# Interface mutations in a minibinder against an Hsp90 ATPase activator-like C-terminal domain

## The starting design and how it sits

The target was the Activator of Hsp90 ATPase homologue 1/2-like C-terminal domain-containing protein from Actinomycetes; the sequence used may be one domain of it. None of the binders described here was made or assayed: structures and effects on binding alike are computed predictions.

Target sequence: MTSTGTYSAVSDDRRTVTFVRVLPAPPGRVWTALTSSADLGVWLAPATIEPRVGGAVRIEFGGEDRTTGSVLTWDPPHTLEHEWHHPGDDRSVVRYDLRAVDGGTELTLVHQLLQSGQAPGYGAGWHAHLDALAARLTGATHDWDAAFADQLPRYRVLAG

The starting binder was a minibinder of 63 residues.

Starting design: MTIRELLRAFYGDLFRTFYIRRKIERSGGLDLDDEVPPEVLRRLARDLPDVAEYLERRARRRR

Folding the sequences together gives this model.
């Protein structure tokens, strides 16, 4: 069962979304999936992340949809945190925390400083991308488009 | 409306534009100045309430 993200309001115009998922792989494998271009290109988008604090982040969602930022925390295999700057949106921050648990790895994803008007799309998008991540780790296939469209009405309500 | 115009309506909304772009590309729409095929627009509006709301607002402005 894939858990639904939860929102908190930092201010009237900003939201944080949080996901907690248990992934069926050890923390080192999940870390590789979050940081290697080979895995990122499958579950998220073509991307590079330089492996150090201050390293460049570039994620190519296609067209003008390029996300950029800098690595803020690089603590393998436990914590990745980086800026998220998508054109037309204010800067935000995404953080992944990994902890070994029975059954694999507990991933906590926190995307903070999201503009309130864009928070629903980010919530549904991350929900679908985290489903794709789990699929990558098990060798399964995933239809991101179907998952996003299915979840968007829910996240419009949840965000608030 | 053109593909460019539709994508610009959701500028800054990464995952909505990502979804819209992928549906247009699967329908063969590669040139941003091409019109979005009517069947693709209907499908997008059915899939995403935000698109339906945008199209309704746009229709009201045009007379």
């Amino acid at each position: 069962m894939t858990s639904t993200g939860t929102y908190s309001a930092v201010s009237d115009d900003r939201r944080t979304v949080t996901f907690v998922r248990v992934l069926p792989a050890p923390p080192g494998r999940v870390w590789t999936a979050l940081t290697s271009s080979a895995d990122l290109g499958v579950w998220l988008a073509p991307a590079t992340i330089e492996p150090r604090v201050g390293g460049a982040v570039r994620i190519e969602f296609g067209g003008e949809d390029r996300t950029t930022g800098s690595v803020l925390t690089w603590d393998p295999p436990h914590t990745l945190e980086h800026e998220w700057h998508h054109p037309g949106d204010d800067r935000s921050v995404v953080r992944y925390d990994l902890r070994a648990v029975d059954g694999g790895t507990e991933l906590t994803l926190v995307h903070q400083l999201l503009q309130s008007g864009q928070a629903p799309g980010y919530g549904a998008g991350w929900h679908a991308h985290l489903d794709a991540l789990a699929a990558r780790l098990t060798g399964a296939t995933h239809d991101w488009d179907a998952a996003f469209a299915d979840q968007l009405p829910r996240y419009r309500v949840l965000a608030g | 409306m053109t593909i460019r115009e539709l994508l610009r309506a959701f500028y800054g909304d990464l995952f909505r534009t990502f979804y819209i772009r992928r549906k247009i590309e699967r329908s063969g729409g590669l040139d941003l100045d091409d019109e979005v095929p009517p069947e693709v627009l209907r499908r997008l509006a059915r899939d995403l309430p935000d698109v339906a709301e945008y199209l309704e607002r746009r229709a009201r402005r045009r007379r």

In its predicted complex, helix 2 of the binder supplied most of the contacts. F15 sat deepest in the site, against the target's F61, G121, Y122, G125, H129, W144 and F148. Beside it, L14 touched F61, W84, H86 and Y122, F18 touched F61 and W144, and Y19 lay on W144, D145, F148 and A149. Charged residues framed this core: R22 formed a salt bridge with the target's D145, while D50 and E53, both on helix 4, paired with its R156. R21 hydrogen-bonded to the backbone of G62. In the loop before helix 2, Y11 rested on P87 and G88, and the backbone of G12 hydrogen-bonded to Q118. R16 lay close to R156, which carries the same charge.

Mutations were then tried in turn, each on the best design so far.

## G12A/F15D

The first candidate changed two binder residues. G12, in the loop, offered its backbone to the target's Q118, and F15 filled the aromatic pocket around Y122 and W144. Binding of the target by this binder after G12A/F15D was predicted to have deteriorated badly. The model gave no dependable placement for either new residue. A likely reason is that aspartate brought a negative charge into a largely nonpolar pocket, although the contribution of G12A cannot be separated.

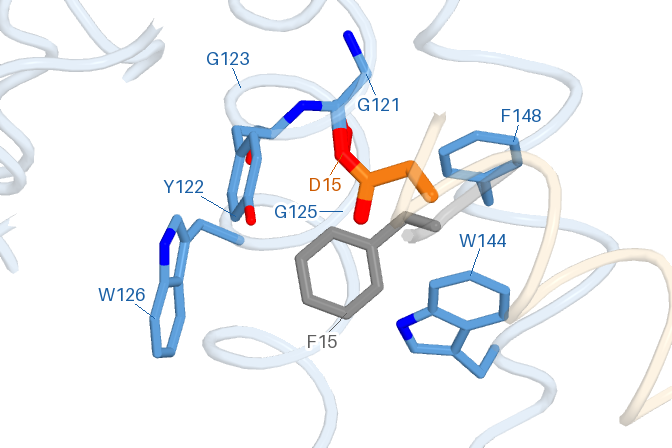
Close-up of F15D near the target's G121, Y122, W144 and F148, with the old side chain in gray, the new one in orange and the target's residues in blue. The close-ups each come from a single predicted structure, whose polar contacts are dashed; a bond that most other predictions lack is treated as absent in the text.

## F15I/E53K

The starting design remained the reference. Here F15 was replaced by isoleucine, and E53, which formed a salt bridge with the target's R156, by lysine. In comparison to the best design so far, the binder carrying F15I/E53K showed a large predicted loss of affinity for the target. The predicted pose was too uncertain to assign new contacts. Lysine would place a positive charge opposite R156, which probably hurt, but the pair does not show how much each mutation cost.

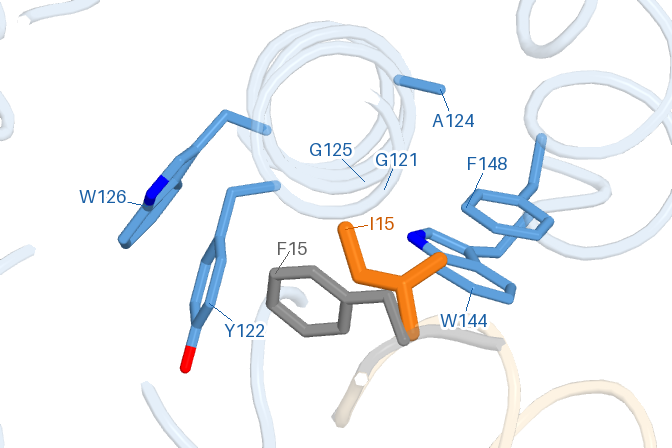
Close-up of F15I near the target's Y122, G125, W144 and F148, laid onto the earlier design's pose.

## R8Y/G12S

Still on the starting design, R8 on helix 1, which had no steady contact with the target, became tyrosine. G12, with its backbone hydrogen bond to Q118, became serine. Once evaluated, the R8Y/G12S binder was predicted to bind more weakly than the best design so far. S12 kept the backbone hydrogen bond and also touched G88, while Y8 found no steady partner. These contacts do not explain the loss.

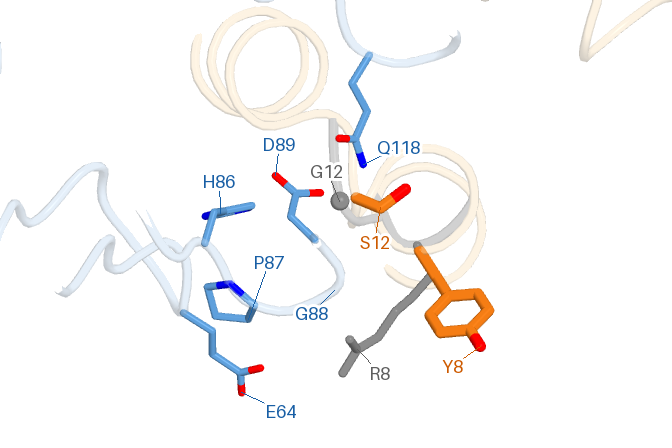
Close-up of R8Y and G12S near the target's H86, P87, G88 and Q118.

## Y19H

This candidate carried a single mutation on the starting design. Y19, on helix 2, lay across the target's W144, D145, F148 and A149; histidine is also aromatic, but smaller and more polar. The affinity of the Y19H variant, set against the best design so far, was predicted to come out far behind. No reliable pose emerged for H19. The smaller, more polar ring may have covered this largely nonpolar patch less well.

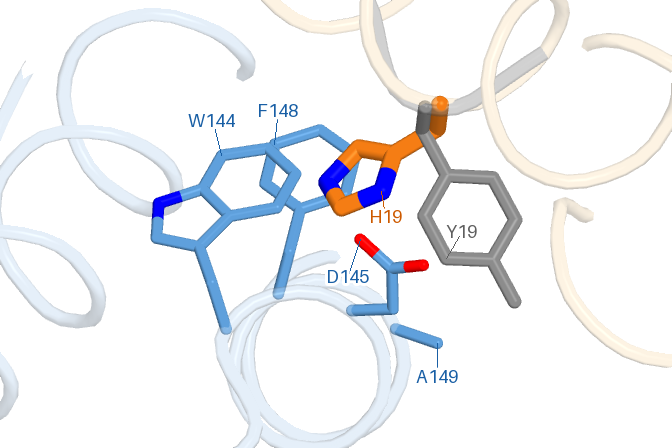
Close-up of Y19H near the target's W144, D145, F148 and A149, laid onto the earlier design's pose.

## Y11F/E53Q

The starting design was again the parent. Y11 in the loop, resting on the target's P87 and G88, lost its hydroxyl group on becoming phenylalanine. E53, paired with R156, became the neutral glutamine. Owing to Y11F/E53Q, the complex was predicted to weaken. F11 touched only G88, and Q53 made little more than marginal contact with R156. Loss of the charge pairing at position 53 is a plausible contributor, though the two mutations were not tested apart.

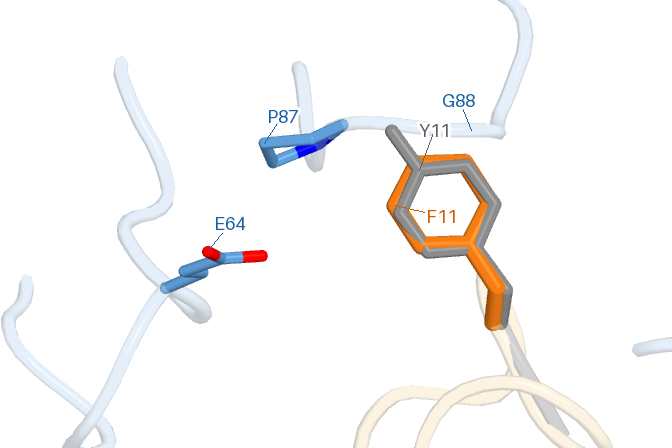
Close-up of Y11F near the target's E64, P87 and G88.

## Y11R

The same loop residue was then changed alone, on the starting design. Arginine exchanged the aromatic ring of Y11, which rested on P87 and G88, for a long, positively charged side chain. Binding of the target by this binder after Y11R was predicted to have improved. R11 formed a salt bridge with the target's D65, and elsewhere D13 came to touch Q118 and P49 to touch R156. The new pairing of opposite charges probably helped. Y11R was carried forward.

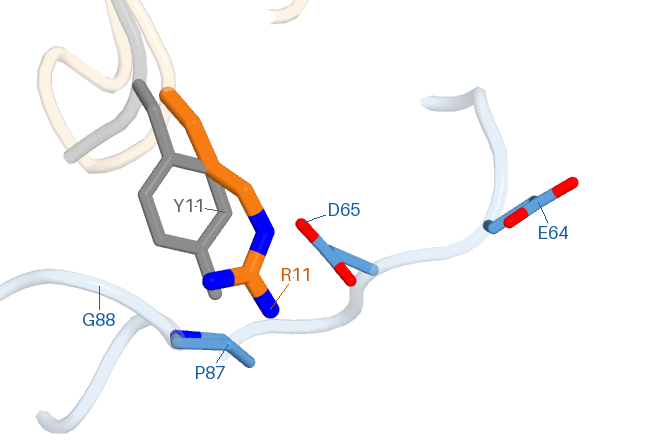
Close-up of Y11R near the target's E64, D65, P87 and G88.

## P49E/D50E

With Y11R in place, two neighbors at the start of helix 4 were altered. P49 touched the target's R156, and D50 formed a salt bridge with it; both became glutamate. In comparison to the best design so far, the binder carrying P49E/D50E showed a large predicted loss of affinity for the target. The model did not settle on a position for either glutamate. Both could in principle attract R156, so charge alone does not account for the result, and the contacts offer no clear explanation.

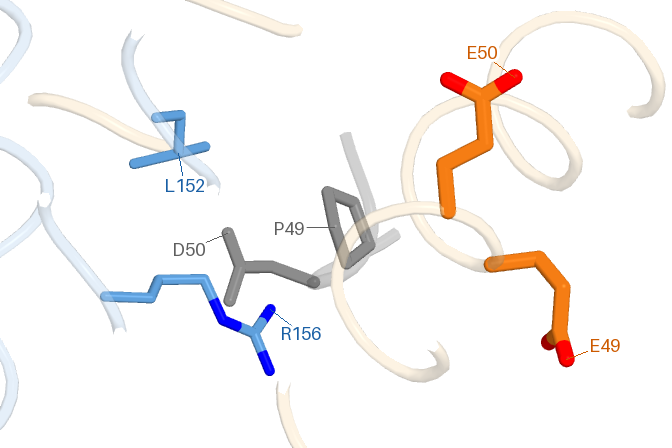
Close-up of P49E and D50E near the target's L152 and R156, laid onto the earlier design's pose.

## F18K/D34G

The Y11R design was still the parent. F18, on helix 2, lay against the target's F61 and W144 and became lysine. D34, in a loop without steady target contact, became glycine. Once evaluated, the F18K/D34G binder was predicted to bind more strongly than the best design so far. K18 hydrogen-bonded to H129 while still touching W144. R16 gained a hydrogen bond to the backbone of G117 and R22 a closer contact with D145, whereas R21 no longer touched G63. The polar contact from K18 may have contributed, but D34G was not separated from it. Both mutations were carried forward.

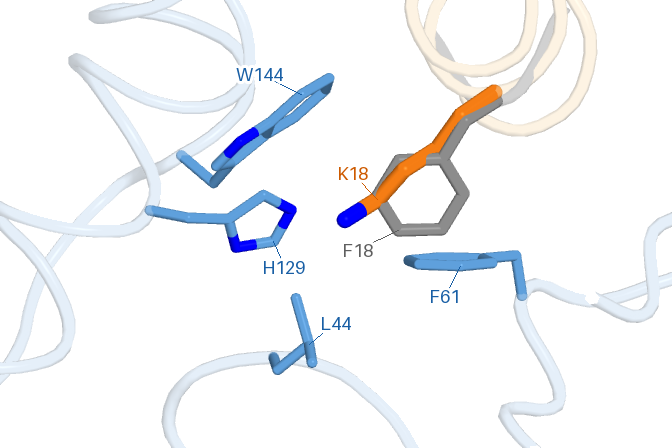
Close-up of F18K near the target's L44, F61, H129 and W144.

## F15L/L48N

On the design now carrying Y11R/F18K/D34G, F15 in its aromatic pocket became leucine. L48, a loop residue against the target's F148, A149 and L152, became asparagine. The affinity of the F15L/L48N variant, set against the best design so far, was predicted to come out far behind. Neither replacement was placed with confidence. Asparagine is poorly suited to a nonpolar patch and leucine lacks an aromatic ring, but how the loss divided between them is unknown.

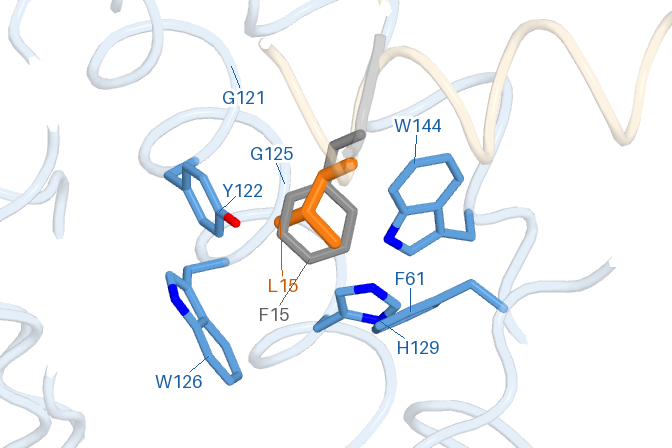
Close-up of F15L near the target's F61, Y122, H129 and W144.

## L48K/D50M

The parent was unchanged. L48, on the same nonpolar patch, became lysine, and D50, in its salt bridge with R156, became methionine. Owing to L48K/D50M, the complex was predicted to weaken severely. The model left the local arrangement unresolved. Together the mutations put a charge on a greasy surface and removed one that had faced R156, either of which could be costly.

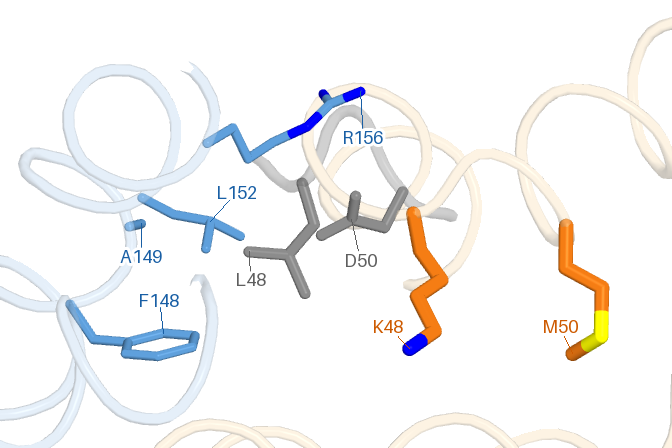
Close-up of L48K and D50M near the target's F148, A149, L152 and R156, laid onto the earlier design's pose.

## R22I/R26Q

Two arginines on helix 2 of the same parent both formed salt bridges with the target's D145, and R22 also lay against it. They became isoleucine and glutamine. Binding of the target by this binder after R22I/R26Q was predicted to have deteriorated badly. No trustworthy pose replaced the old one. The likely reason is that both positive charges facing D145 were gone.

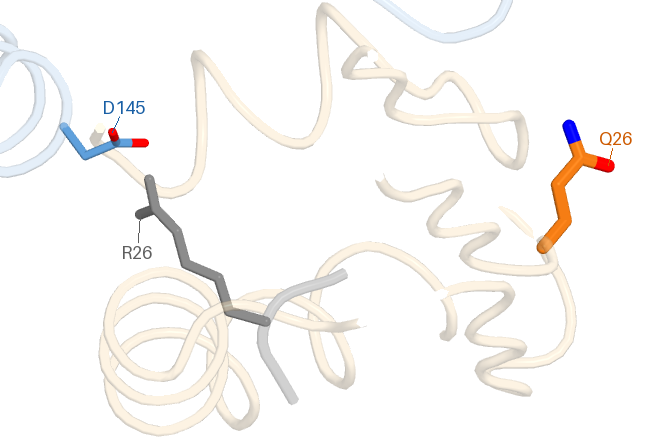
Close-up of R26Q near the target's D145, laid onto the earlier design's pose.

## L14K/F15W

Adjacent residues at the start of helix 2 were changed on the same parent. L14, touching the target's F61, D65, W84, H86 and Y122, became lysine; F15, in the central pocket, became the larger aromatic tryptophan. In comparison to the best design so far, the binder carrying L14K/F15W showed a large predicted loss of affinity for the target. Neither side chain could be located reliably. The bulk of tryptophan may have been too much for the pocket, but L14K clouds that reading.

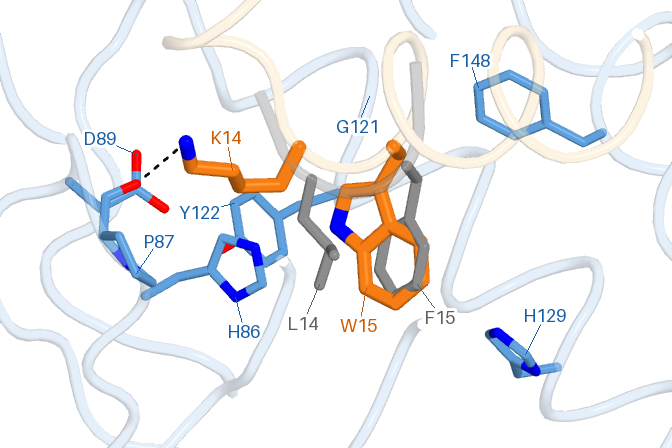
Close-up of L14K and F15W near the target's H86, P87, Y122, H129 and F148.

## R11A/R22Y

By this point R11 rested on the target's G88, and R22 held D145 through contact and a salt bridge. Alanine and tyrosine replaced them on the unchanged parent. Once evaluated, the R11A/R22Y binder was predicted to bind far more weakly than the best design so far. The contacts at both sites became uncertain. Removal of two positive charges from a surface bearing D65 and D145 probably mattered, in unknown proportions.

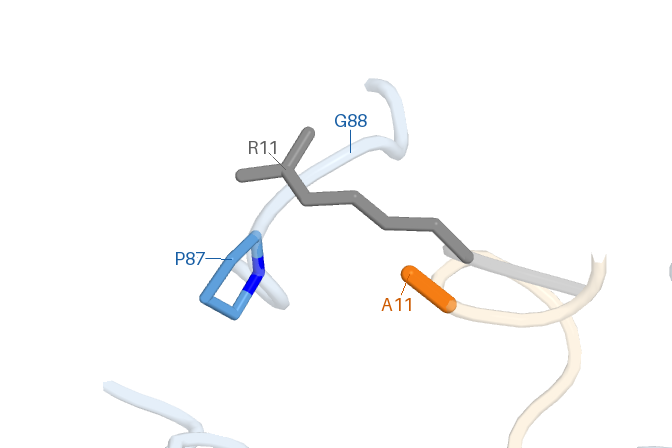
Close-up of R11A near the target's P87 and G88, laid onto the earlier design's pose.

## G12K/D50Q

Again on the same parent, G12, whose backbone hydrogen-bonded to Q118, became lysine, and D50, paired with R156, became glutamine. The affinity of the G12K/D50Q variant, set against the best design so far, was predicted to come out behind. K12 touched G88 and Q118, and Q50 still touched R156 but without the salt bridge. R11 gained a backbone hydrogen bond to H86, and R16 contacts with F148 and L152. The lost charge pairing may have outweighed these gains.

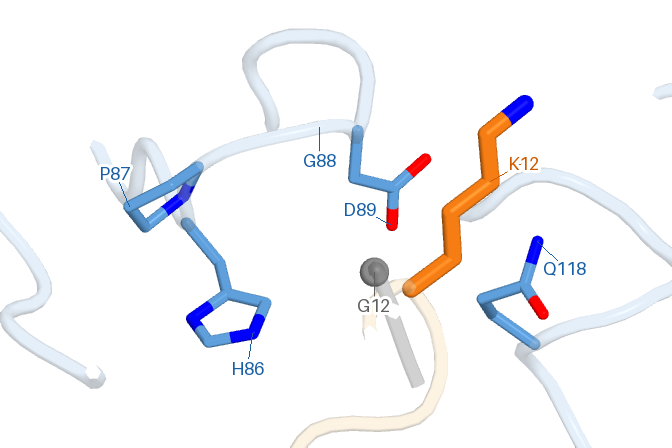
Close-up of G12K near the target's H86, P87, G88 and Q118.

## K23R

K23 lay on helix 2 without steady contact with the target, and arginine preserved its positive charge. Owing to K23R, the complex was predicted to stay about as strong as before. R23 made no steady contact either, which fits the small effect. The mutation was not carried forward.

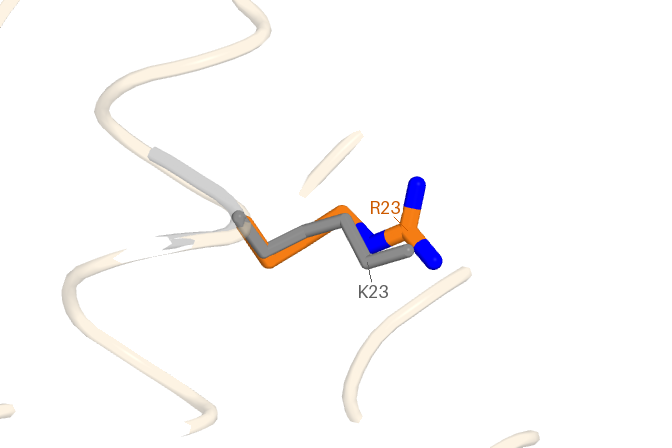
Close-up of K23R, with no target residue close enough to be drawn.

## F15L/R21E

The parent remained Y11R/F18K/D34G. F15 again became leucine, this time together with R21E. R21 hydrogen-bonded to the backbone of the target's F61, touched G62 and formed a salt bridge with D65. Binding of the target by this binder after F15L/R21E was predicted to have deteriorated badly. Neither new residue had a well-defined position. Glutamate would oppose D65 with a like charge, a probable cost, while the share due to F15L stayed open.

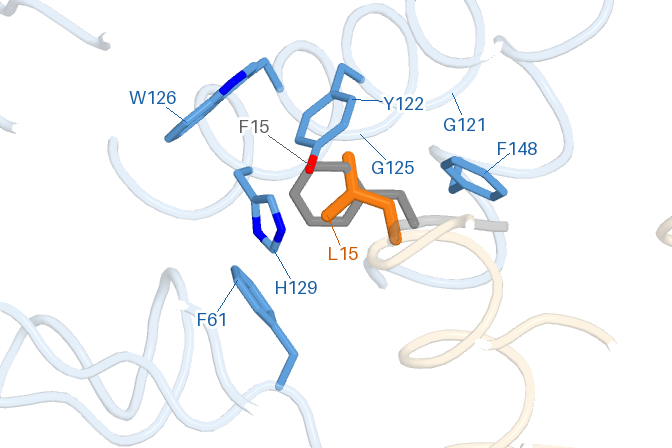
Close-up of F15L near the target's F61, Y122, G125, H129 and F148.

## R21E

The next candidate carried R21E alone on the same parent, with F15 intact. The arginine's contacts with F61, G62 and D65 were thus the only ones directly replaced. In comparison to the best design so far, the binder carrying R21E showed a large predicted loss of affinity for the target. E21 only grazed G62 and G63, and R16 no longer lay near R156. Reversing the charge beside D65 is the probable cause, and it was enough for a large loss without any change at F15.

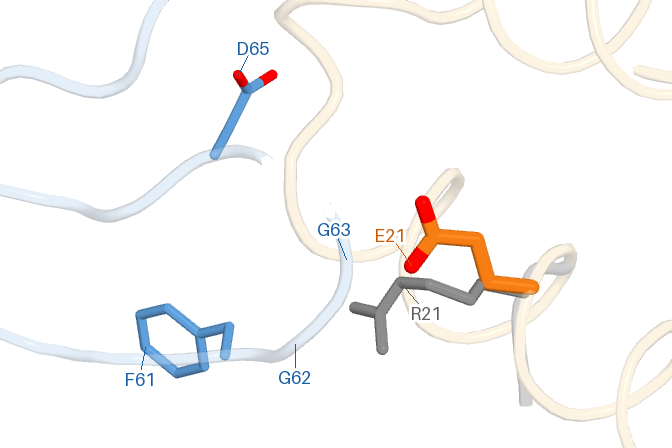
Close-up of R21E near the target's F61, G62, G63 and D65.

## L14P/R16Q

Two helix 2 residues were changed on the same parent. L14, against the target's F61, D65, W84, H86 and Y122, became proline. R16, which hydrogen-bonded to the backbone of G117 but lay near the like-charged R156, became glutamine. Once evaluated, the L14P/R16Q binder was predicted to bind more strongly than the best design so far. P14 kept F61, H86 and Y122, and Q16 touched F148. R11 formed a salt bridge with D65 as R21 lost its own, the backbones of G12 and P87 hydrogen-bonded, and F15 exchanged G121 for W84. Removing the positive charge near R156 may have helped, though L14P was not tested apart. Both mutations were carried forward.

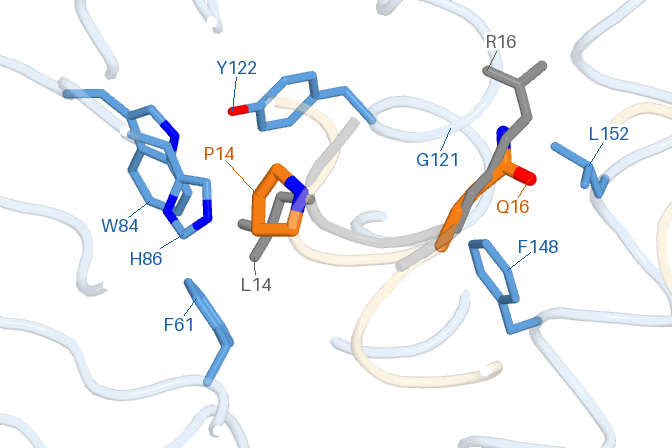
Close-up of L14P and R16Q near the target's F61, W84, H86, Y122 and F148.

## The final design

The best design overall was therefore the last one, carrying Y11R/L14P/R16Q/F18K/D34G. It was predicted to bind far more strongly than the starting design, and its interface was modelled with confidence.

Final design: MTIRELLRAFRGDPFQTKYIRRKIERSGGLDLDGEVPPEVLRRLARDLPDVAEYLERRARRRR

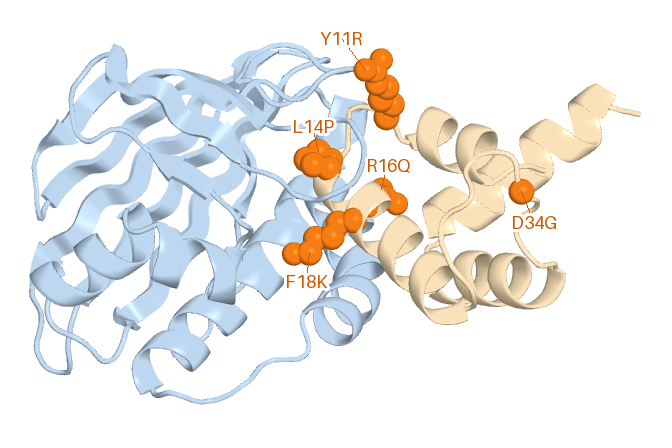
The whole final complex, with the target in pale blue, the binder in pale orange and the side chains that differ from the start as orange spheres.

## What this target wants from a binder

The predictions favor an aromatic core on helix 2. F15 fills the pocket formed by F61, W84, Y122, G125, W126, H129, W144 and F148. Aspartate, isoleucine, leucine and tryptophan there all appeared in much weaker candidates, though always beside a second mutation. Y19 is better supported, since Y19H alone brought a large predicted loss. L48 appears to need a nonpolar side chain against F148 and L152; its polar and charged replacements were tried only in pairs.

Around this core, charge should complement the target. Positive side chains suit the acidic D65 and D145: Y11R alone was favorable, R21E alone was very unfavorable, and the pairs that altered R22 did badly. Negative side chains at positions 50 and 53 suit R156, and every candidate that neutralized or reversed one of them fell behind, again with a partner mutation. The failure of P49E/D50E warns that negative charge alone is not sufficient there.

Lysine at position 18, reaching H129 and the backbone of L44, and proline and glutamine at positions 14 and 16 belong to the favored design, but their separate contributions are unresolved. Glycine is the safer choice at position 12, where alanine, serine and lysine all came in weaker pairs. Position 23, away from the target, offers little leverage. The predictions thus advise keeping the aromatic core, matching charges around it, and avoiding acidic residues near D65 or added positive charge near R156.